# A nanobody against a C-type lysozyme inhibitor domain

The site on this C-type lysozyme inhibitor domain-containing protein from Paracoccaceae poses a mixed chemical problem. Phenylalanines offer an oily surface to bury, but acidic side chains and exposed backbone lie close by. A binder has to cover the former without leaving the latter short of hydrogen-bond partners.

Target sequence: MRYLLLSLLLATPALAESQRDGFTCAVLRSCDLQGTCTEGGEGFDLAFLGGGLEVAMNGDHLSPVYDGVLQTAAWESAGRIYQLRFTGDGAGLLTASPVEGSADEAALMTIHCSPE

Starting nanobody: QVQLVESGGGSVQAGGSLRLSCAASGNISSIKAMGWFRQGPGKEREGVASIQLQLGMTYYTDSVKGRFTISQDNAKNTIYLQMNSLKPEDTAMYFCAGRDRYGPGYSDPSKYDYWGRGTQVTVSS

Predicted structure:
């Protein structure tokens, strides 16, 4: 058992981050059903890993339901249902609606996901 | 065993369009991403466009953004490259490629497991 392996472990945080295969997703615009839009917003992380698709949002780590034929993913976070699809070159569309409550509280968001 | 077969190459004048197809067959359920690469005379093979098959996430090299579109059919056995506003610099052998894993390196040929034989695209001025 060699100190080299232990020293490598002490340096591994930077190496592990350089080997990440995830995506950072930014919310570019969020609009409500009244047509009121805001720029920006809280982003989320998306990763395709050996175990499938993972989402990190609102402090949650989630395994979404997804359909490879329709190319959409859905998950619940912080009392809202989200649905995601991509439109090209990292751009996508994210909807959010309340798990329970008025559909008027729904939002439509444009997003962009970049490789980490 | 996976086979990738490209078609749709040919000669066209600058400003023209071509649509490339890549049909995948064999044990294809393991394929996670596919892409198009090209190699011009005396040049290294370079990435053109890629698609992550699960959610249809696409990425493009800068020189083709707005002109080329990668897509897949609903059966997910075939990908396409729609090539518009072609330039003489787009002249190359175009290769379809596939990979069994997720991860970065969408434009890196060494990260792809399966390759087609290529189809020639020639754009005359």
């Amino acid at each position: 058992m060699r100190y080299l392996l232990l020293s490598l472990l002490l340096a591994t945080p930077a190496l592990a981050e350089s080997q990440r295969d995830g995506f950072t997703c930014a919310v570019l615009r969020s609009c409500d059903l009244q047509g009121t839009c805001t720029e920006g917003g809280e982003g989320f992380d998306l990763a395709f890993l050996g175990g499938g698709l993972e989402v990190a949002m609102n402090g949650d780590h989630l395994s979404p339901v997804y359909d490879g034929v329709l190319q959409t993913a859905a998950w619940e976070s912080a009392g809202r249902i989200y649905q995601l699809r991509f439109t090209g070159d990292g751009a996508g569309l994210l909807t959010a609606s309340p798990v329970e409550g008025s559909a008027d509280e729904a939002a439509l968001m444009t997003i962009h996901c970049s490789p980490e | 065993q996976v086979q990738l077969v490209e078609s749709g190459g040919g000669s066209v004048q600058a400003g023209g369009s071509l649509r490339l197809s890549c049909a995948a067959s064999g044990n294809i359920s393991s394929i996670k991403a596919m892409g198009w690469f090209r190699q011009g005379p005396g040049k290294e093979r370079e990435g053109v466009a890629s698609i992550q098959l699960q959610l249809g996430m696409t990425y493009y090299t800068d020189s083709v953004k707005g002109r080329f579109t990668i897509s897949q059919d609903n059966a997910k056995n075939t990908i396409y490259l729609q090539m518009n506003s072609l330039k003489p610099e787009d002249t190359a052998m175009y290769f379809c490629a596939g990979r069994d894993r997720y991860g970065p390196g969408y434009s890196d040929p060494s990260k792809y497991d399966y390759w087609g034989r290529g189809t020639q695209v020639t754009v005359s001025s």

All structures and binding effects described here come from computation, and none has been measured in a laboratory. Numbering runs sequentially along each chain and follows no antibody scheme. Every substitution is in the nanobody, and each variant is compared with the parent, meaning the best design up to that point.

## CDR3 beside the target's Asp21

The first variant is p.Gly103Ser, at a CDR3 glycine that only grazes the target's Asp21. Predicted affinity is much higher, and this variant becomes the parent. The serine itself makes just light contact with target Ser18, Arg20 and Asp21. Elsewhere, binder Tyr106 now lies against Asp21 and hydrogen-bonds to it, and binder Gln52 meets target Phe48. The benefit may therefore be indirect, with serine restricting a flexible loop to a useful shape.

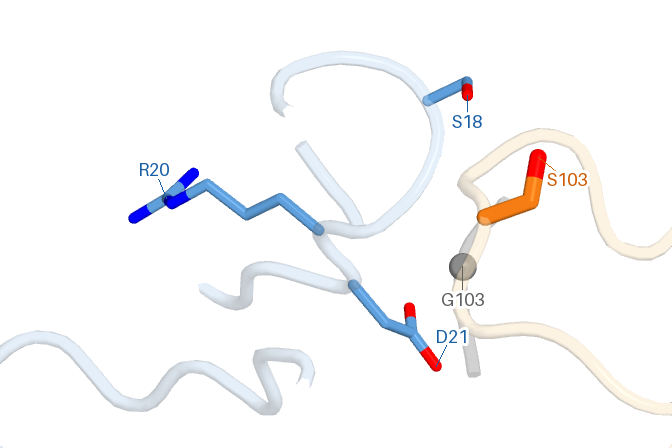
The p.Gly103Ser site near target Ser18, Arg20 and Asp21, with the old residue in gray, the new one in orange and target residues in blue. The close-ups each come from a single predicted structure, whose polar contacts are dashed; a bond that most other predictions lack is treated as absent in the text.

## CDR2 and the phenylalanine patch

Binder Leu55 rests against the target's Phe48, Gln71, Thr72 and Phe86, and p.Leu55Phe puts an aromatic ring in its place. Computed binding goes down sharply. The variant has no reliably modelled position on the target, so its contacts cannot be read. A plausible inference is that a space suited to a branched aliphatic group cannot take a larger, flat ring.

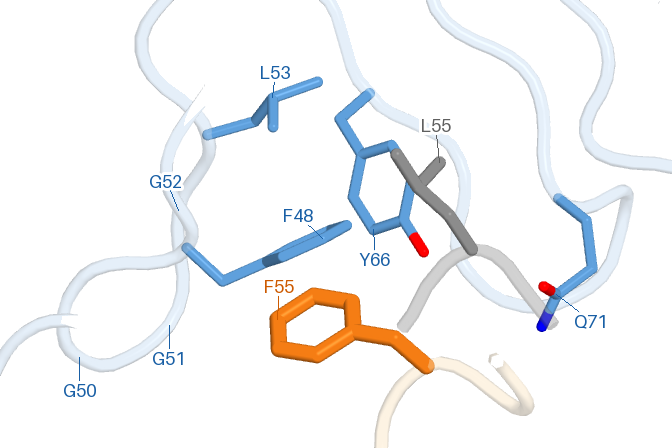
Substitution p.Leu55Phe among target residues including Phe48, Leu53, Tyr66 and Gln71.

Next door, p.Gly56Asp adds a carboxylate where the glycine just brushes target Gln71 and Phe86. This is a much poorer predicted binder, and its placement is uncertain. Crowding, or the loss of a backbone conformation open to glycine, could be responsible. The nearby target Asp89 may also repel the new charge.

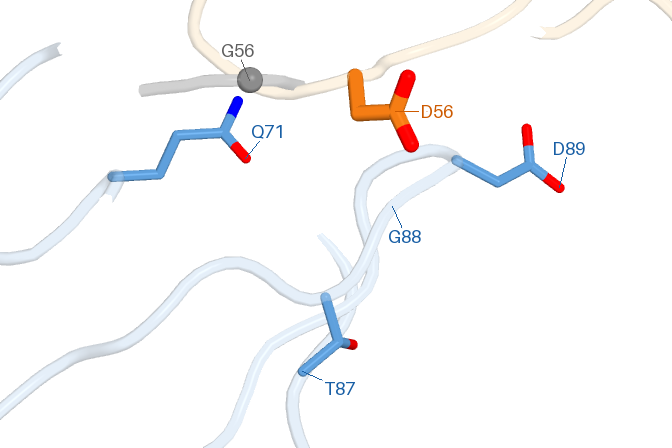
Substitution p.Gly56Asp with target Gln71, Thr87, Gly88 and Asp89.

With p.Met57Phe, a ring replaces the CDR2 methionine that lies on target Phe23 and Phe86. The variant is expected to be a far weaker binder, and no dependable complex emerges. Methionine can bend to follow aromatic faces, which a rigid phenylalanine may be unable to do here.

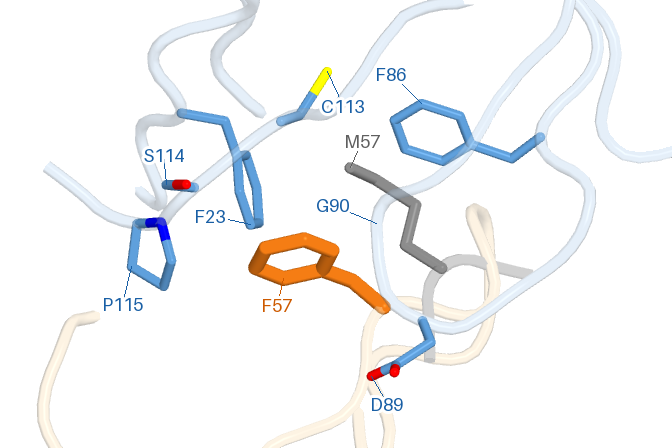
Substitution p.Met57Phe near target Phe23, Phe86, Cys113 and Pro115.

Substitution p.Gly56Ile returns to the glycine at the fringe of target Gln71 and Phe86, this time with a branched hydrocarbon. Predicted affinity is far lower, again without a trustworthy binding geometry. Since both acidic and nonpolar replacements fare badly, size or backbone shape seems a better explanation than charge alone.

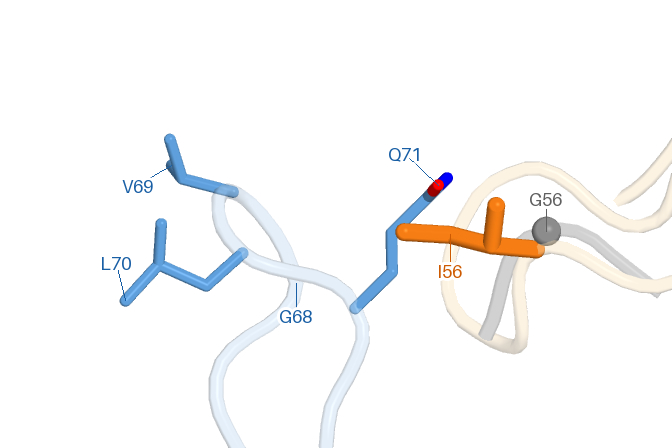
The p.Gly56Ile variant laid onto the parent's pose, beside target Gly68, Val69, Leu70 and Gln71.

## The two loops and the polar rim

In CDR3, Tyr106 hydrogen-bonds to target Asp21 and lies against Asp21, Phe23 and Pro115. Exchanging it for a smaller ring, p.Tyr106His, leaves computed binding essentially unchanged, and the parent stays. The histidine makes no lasting contact, but binder Arg101 and Tyr102 engage Asp21 and binder Pro104 reaches Phe23. These neighbors may compensate for the missing tyrosine.

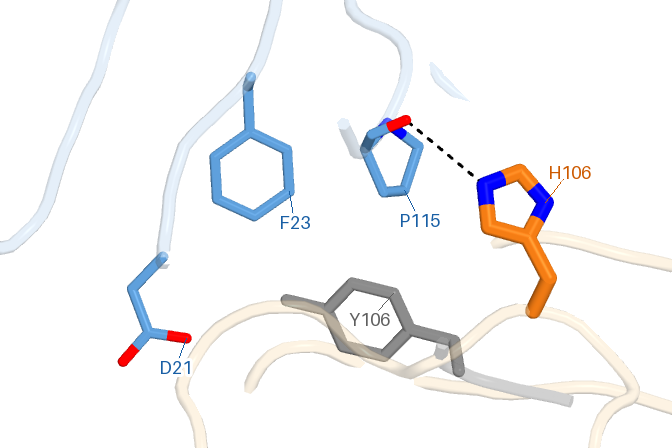
Substitution p.Tyr106His with target Asp21, Phe23 and Pro115.

A neutral amide replaces CDR2's Gly56 in p.Gly56Asn, where the parent has only glancing contact with target Gln71 and Phe86. Computed binding goes down, though less steeply than with aspartate or isoleucine. The asparagine settles against Gln71, while binder Leu55 loses target Gln71 and Thr72 and picks up Tyr66. Asparagine mimics glycine's unusual backbone angles comparatively well, which might explain the milder penalty.

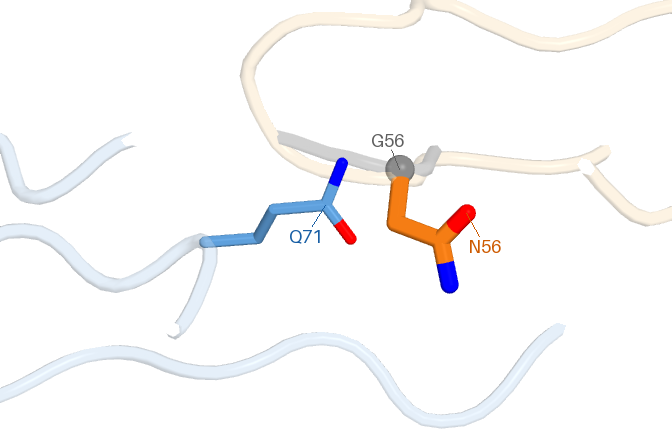
Substitution p.Gly56Asn beside target Gln71.

Binder Gln52, also in CDR2, leans on target Phe48, and p.Gln52Leu makes it nonpolar. The result is a much poorer predicted binder. Leucine contacts target Phe23 instead, and the hydrogen bond from the binder's framework Gln72 to target Gln71 disappears. The glutamine may help position the loop in a way that extra hydrophobicity cannot replace.

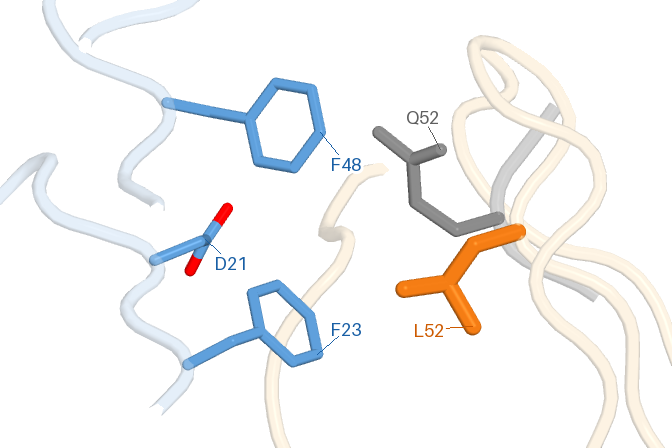
Substitution p.Gln52Leu with target Asp21, Phe23 and Phe48.

Substitution p.Tyr106Asn removes the ring that touches target Asp21, Phe23 and Pro115, leaving a short polar group. Predicted affinity stays about level, and the change is not kept. The asparagine only skims Pro115. Binder Arg101 forms a salt bridge with Asp21 and a hydrogen bond to the backbone of target Arg20, while binder Tyr59 loses Phe23. Gains and losses appear to cancel.

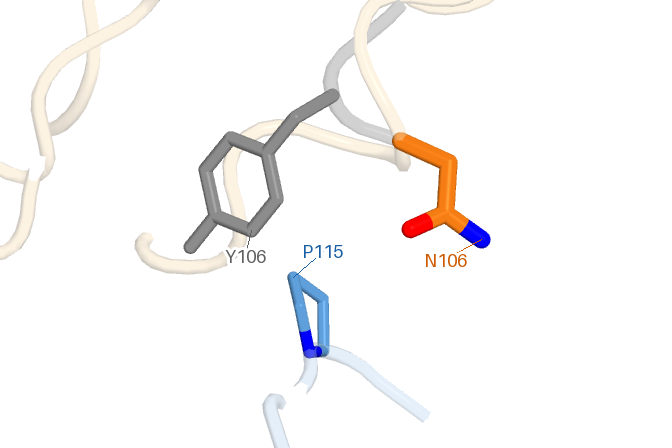
Substitution p.Tyr106Asn near target Pro115, with the parent laid onto the variant's pose.

The parent's Ser103 lightly touches target Ser18, Arg20 and Asp21, and p.Ser103Asn enlarges it. Expected binding strength is much the same, so serine remains. The asparagine lies against Asp21 and Pro115 and hydrogen-bonds to the backbone of target Gly22 and Glu116. Binder Leu55 and Tyr59 give up some packing, however, which may offset the new bonds.

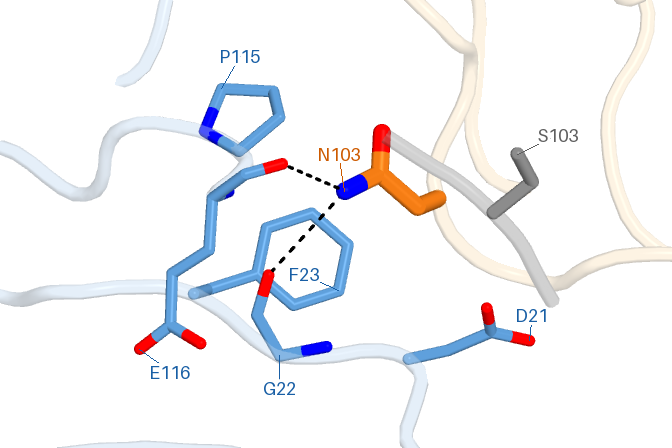
Substitution p.Ser103Asn with target Asp21, Gly22, Phe23, Pro115 and Glu116, the parent laid onto the variant's pose.

Substitution p.Thr58Leu alters a CDR2 residue whose backbone pairs with that of target Asp89 and Gly90, and whose hydroxyl also bonds to the Asp89 backbone. Computed binding drops steeply, and the nanobody cannot be placed with confidence. Leucine has no hydroxyl to offer, and its bulk may disturb the close backbone pairing as well.

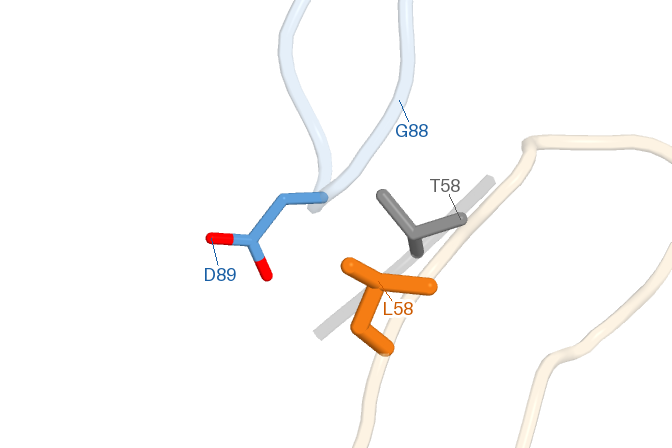
Substitution p.Thr58Leu beside target Gly88 and Asp89.

## CDR3 and the adjoining aromatic surface

An aliphatic side chain takes over in p.Tyr106Leu, replacing the tyrosine that bonds to target Asp21 and covers Phe23 and Pro115. This variant is expected to be a stronger binder and becomes the parent. Leucine has no persistent contact with the target. Binder Arg101 now rests on Asp21, forms a salt bridge with it and bonds to the backbone of target Arg20. Those same bonds appear with asparagine at 106 without a net gain, so they do not fully explain the result. Leucine may support the loop's shape better.

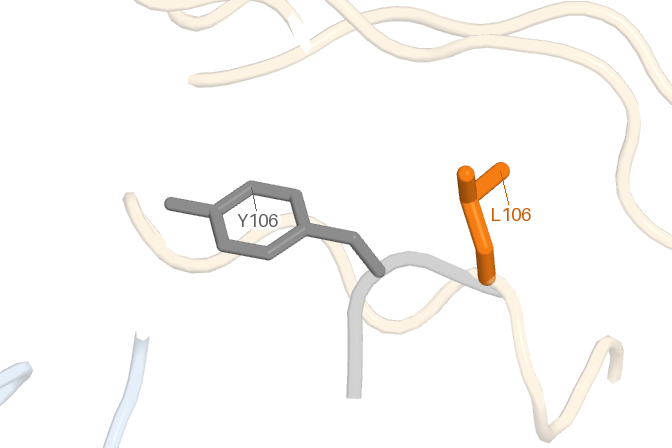
Substitution p.Tyr106Leu, with the previous parent laid onto the variant's pose and no target residue close enough to be drawn.

In this parent, binder Tyr102 lies against target Asp21, Phe48 and Gly51, bonding to Asp21 through its backbone and to the Gly51 backbone through its hydroxyl. With p.Tyr102Ile, predicted affinity is much lower. Isoleucine keeps the backbone bond and contacts target Asp21, Gly22, Phe23 and Phe48, but no longer reaches Gly51. Binder Arg101 also loses its bond to target Arg20. Nonpolar packing alone seems unable to replace the tyrosine's reach and hydroxyl.

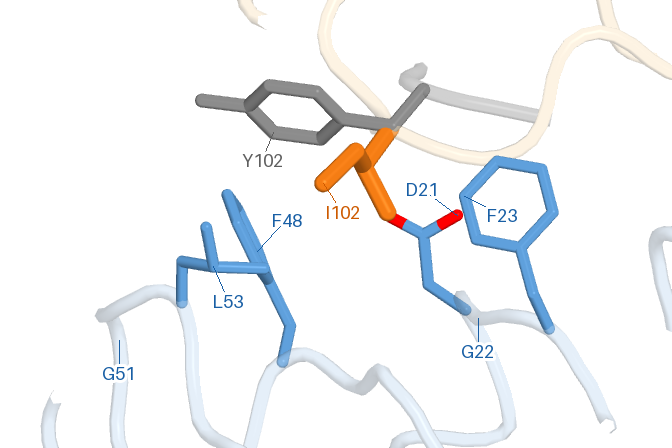
Substitution p.Tyr102Ile with target Asp21, Gly22, Phe23, Phe48, Gly51 and Leu53.

Substitution p.Tyr102Arg puts a positive charge in place of the same ring, which spans target Asp21, Phe48 and Gly51. Here too, computed binding falls a long way. The arginine only grazes target Gln19, Arg20 and Asp21, and binder Arg101 loses its salt bridge. Both replacements give up Gly51, suggesting that tyrosine anchors CDR3 across the site.

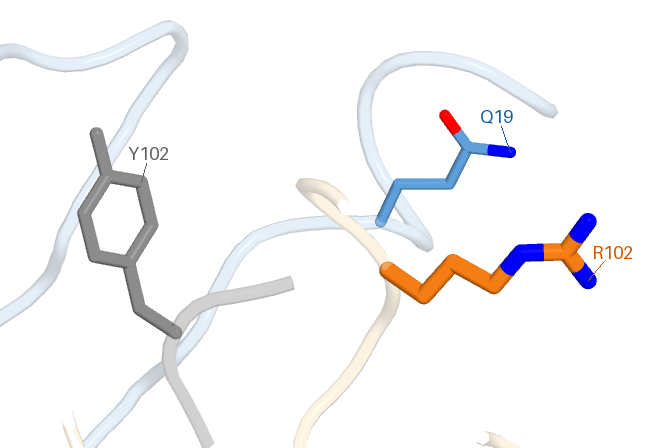
Substitution p.Tyr102Arg near target Gln19, with the parent laid onto the variant's pose.

In CDR2, p.Met57Arg places a long, charged side chain where methionine covers target Phe23 and Phe86. The variant is a far poorer predicted binder, with no well-defined docking position. Burying a charge there is probably costly. Taken with the phenylalanine result, this suggests the position needs to be both nonpolar and pliable.

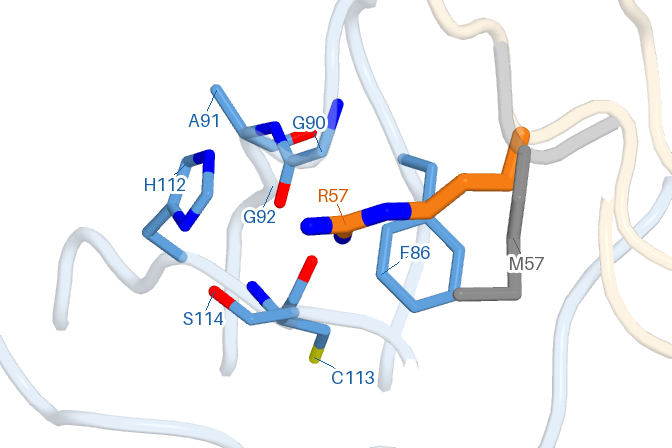
The p.Met57Arg variant laid onto the parent's pose, near target Phe86, Gly90, His112 and Cys113.

## The whole interface

The best design carries p.Gly103Ser and p.Tyr106Leu. Its predicted affinity is much higher than that of the starting nanobody, and its interface is modelled with confidence.

Final nanobody: QVQLVESGGGSVQAGGSLRLSCAASGNISSIKAMGWFRQGPGKEREGVASIQLQLGMTYYTDSVKGRFTISQDNAKNTIYLQMNSLKPEDTAMYFCAGRDRYSPGLSDPSKYDYWGRGTQVTVSS

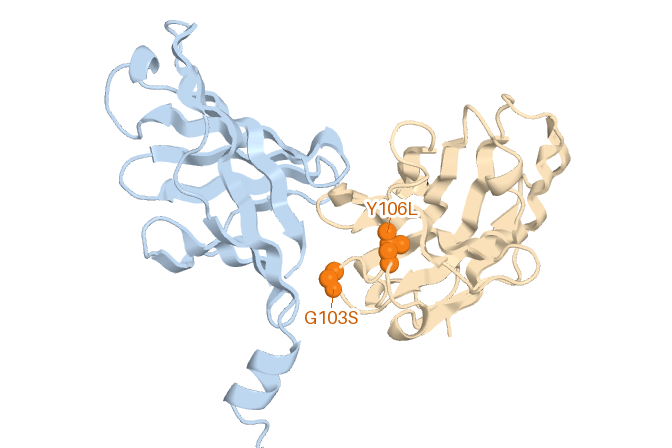
The final complex, with the target in pale blue, the binder in pale orange and the side chains of Ser103 and Leu106 as orange spheres.

The predictions favor covering the target's Phe23, Phe48 and Phe86 with the binder's aliphatic Leu55 and flexible Met57, with glycine between them and glutamine at 52. Binder Thr58 supplies backbone pairing and a hydroxyl at target Asp89 and Gly90. Binder Tyr59, Tyr60 and Lys65 add contacts there, the lysine through a salt bridge, although none of the three is varied. At target Asp21, the favored arrangement has binder Arg101 providing the countercharge and Tyr102 reaching across to Phe48 and Gly51. A small polar residue suits binder position 103, and leucine does best at 106 despite lacking steady target contact.

The changes to avoid, on these predictions, are phenylalanine at binder positions 55 or 57, a charge at 57, a side chain at 56, leucine at 52 or 58, and loss of the tyrosine at 102. The modelled gains come from CDR3 positions that seem to shape how their neighbors meet the target, while CDR2 is best left intact.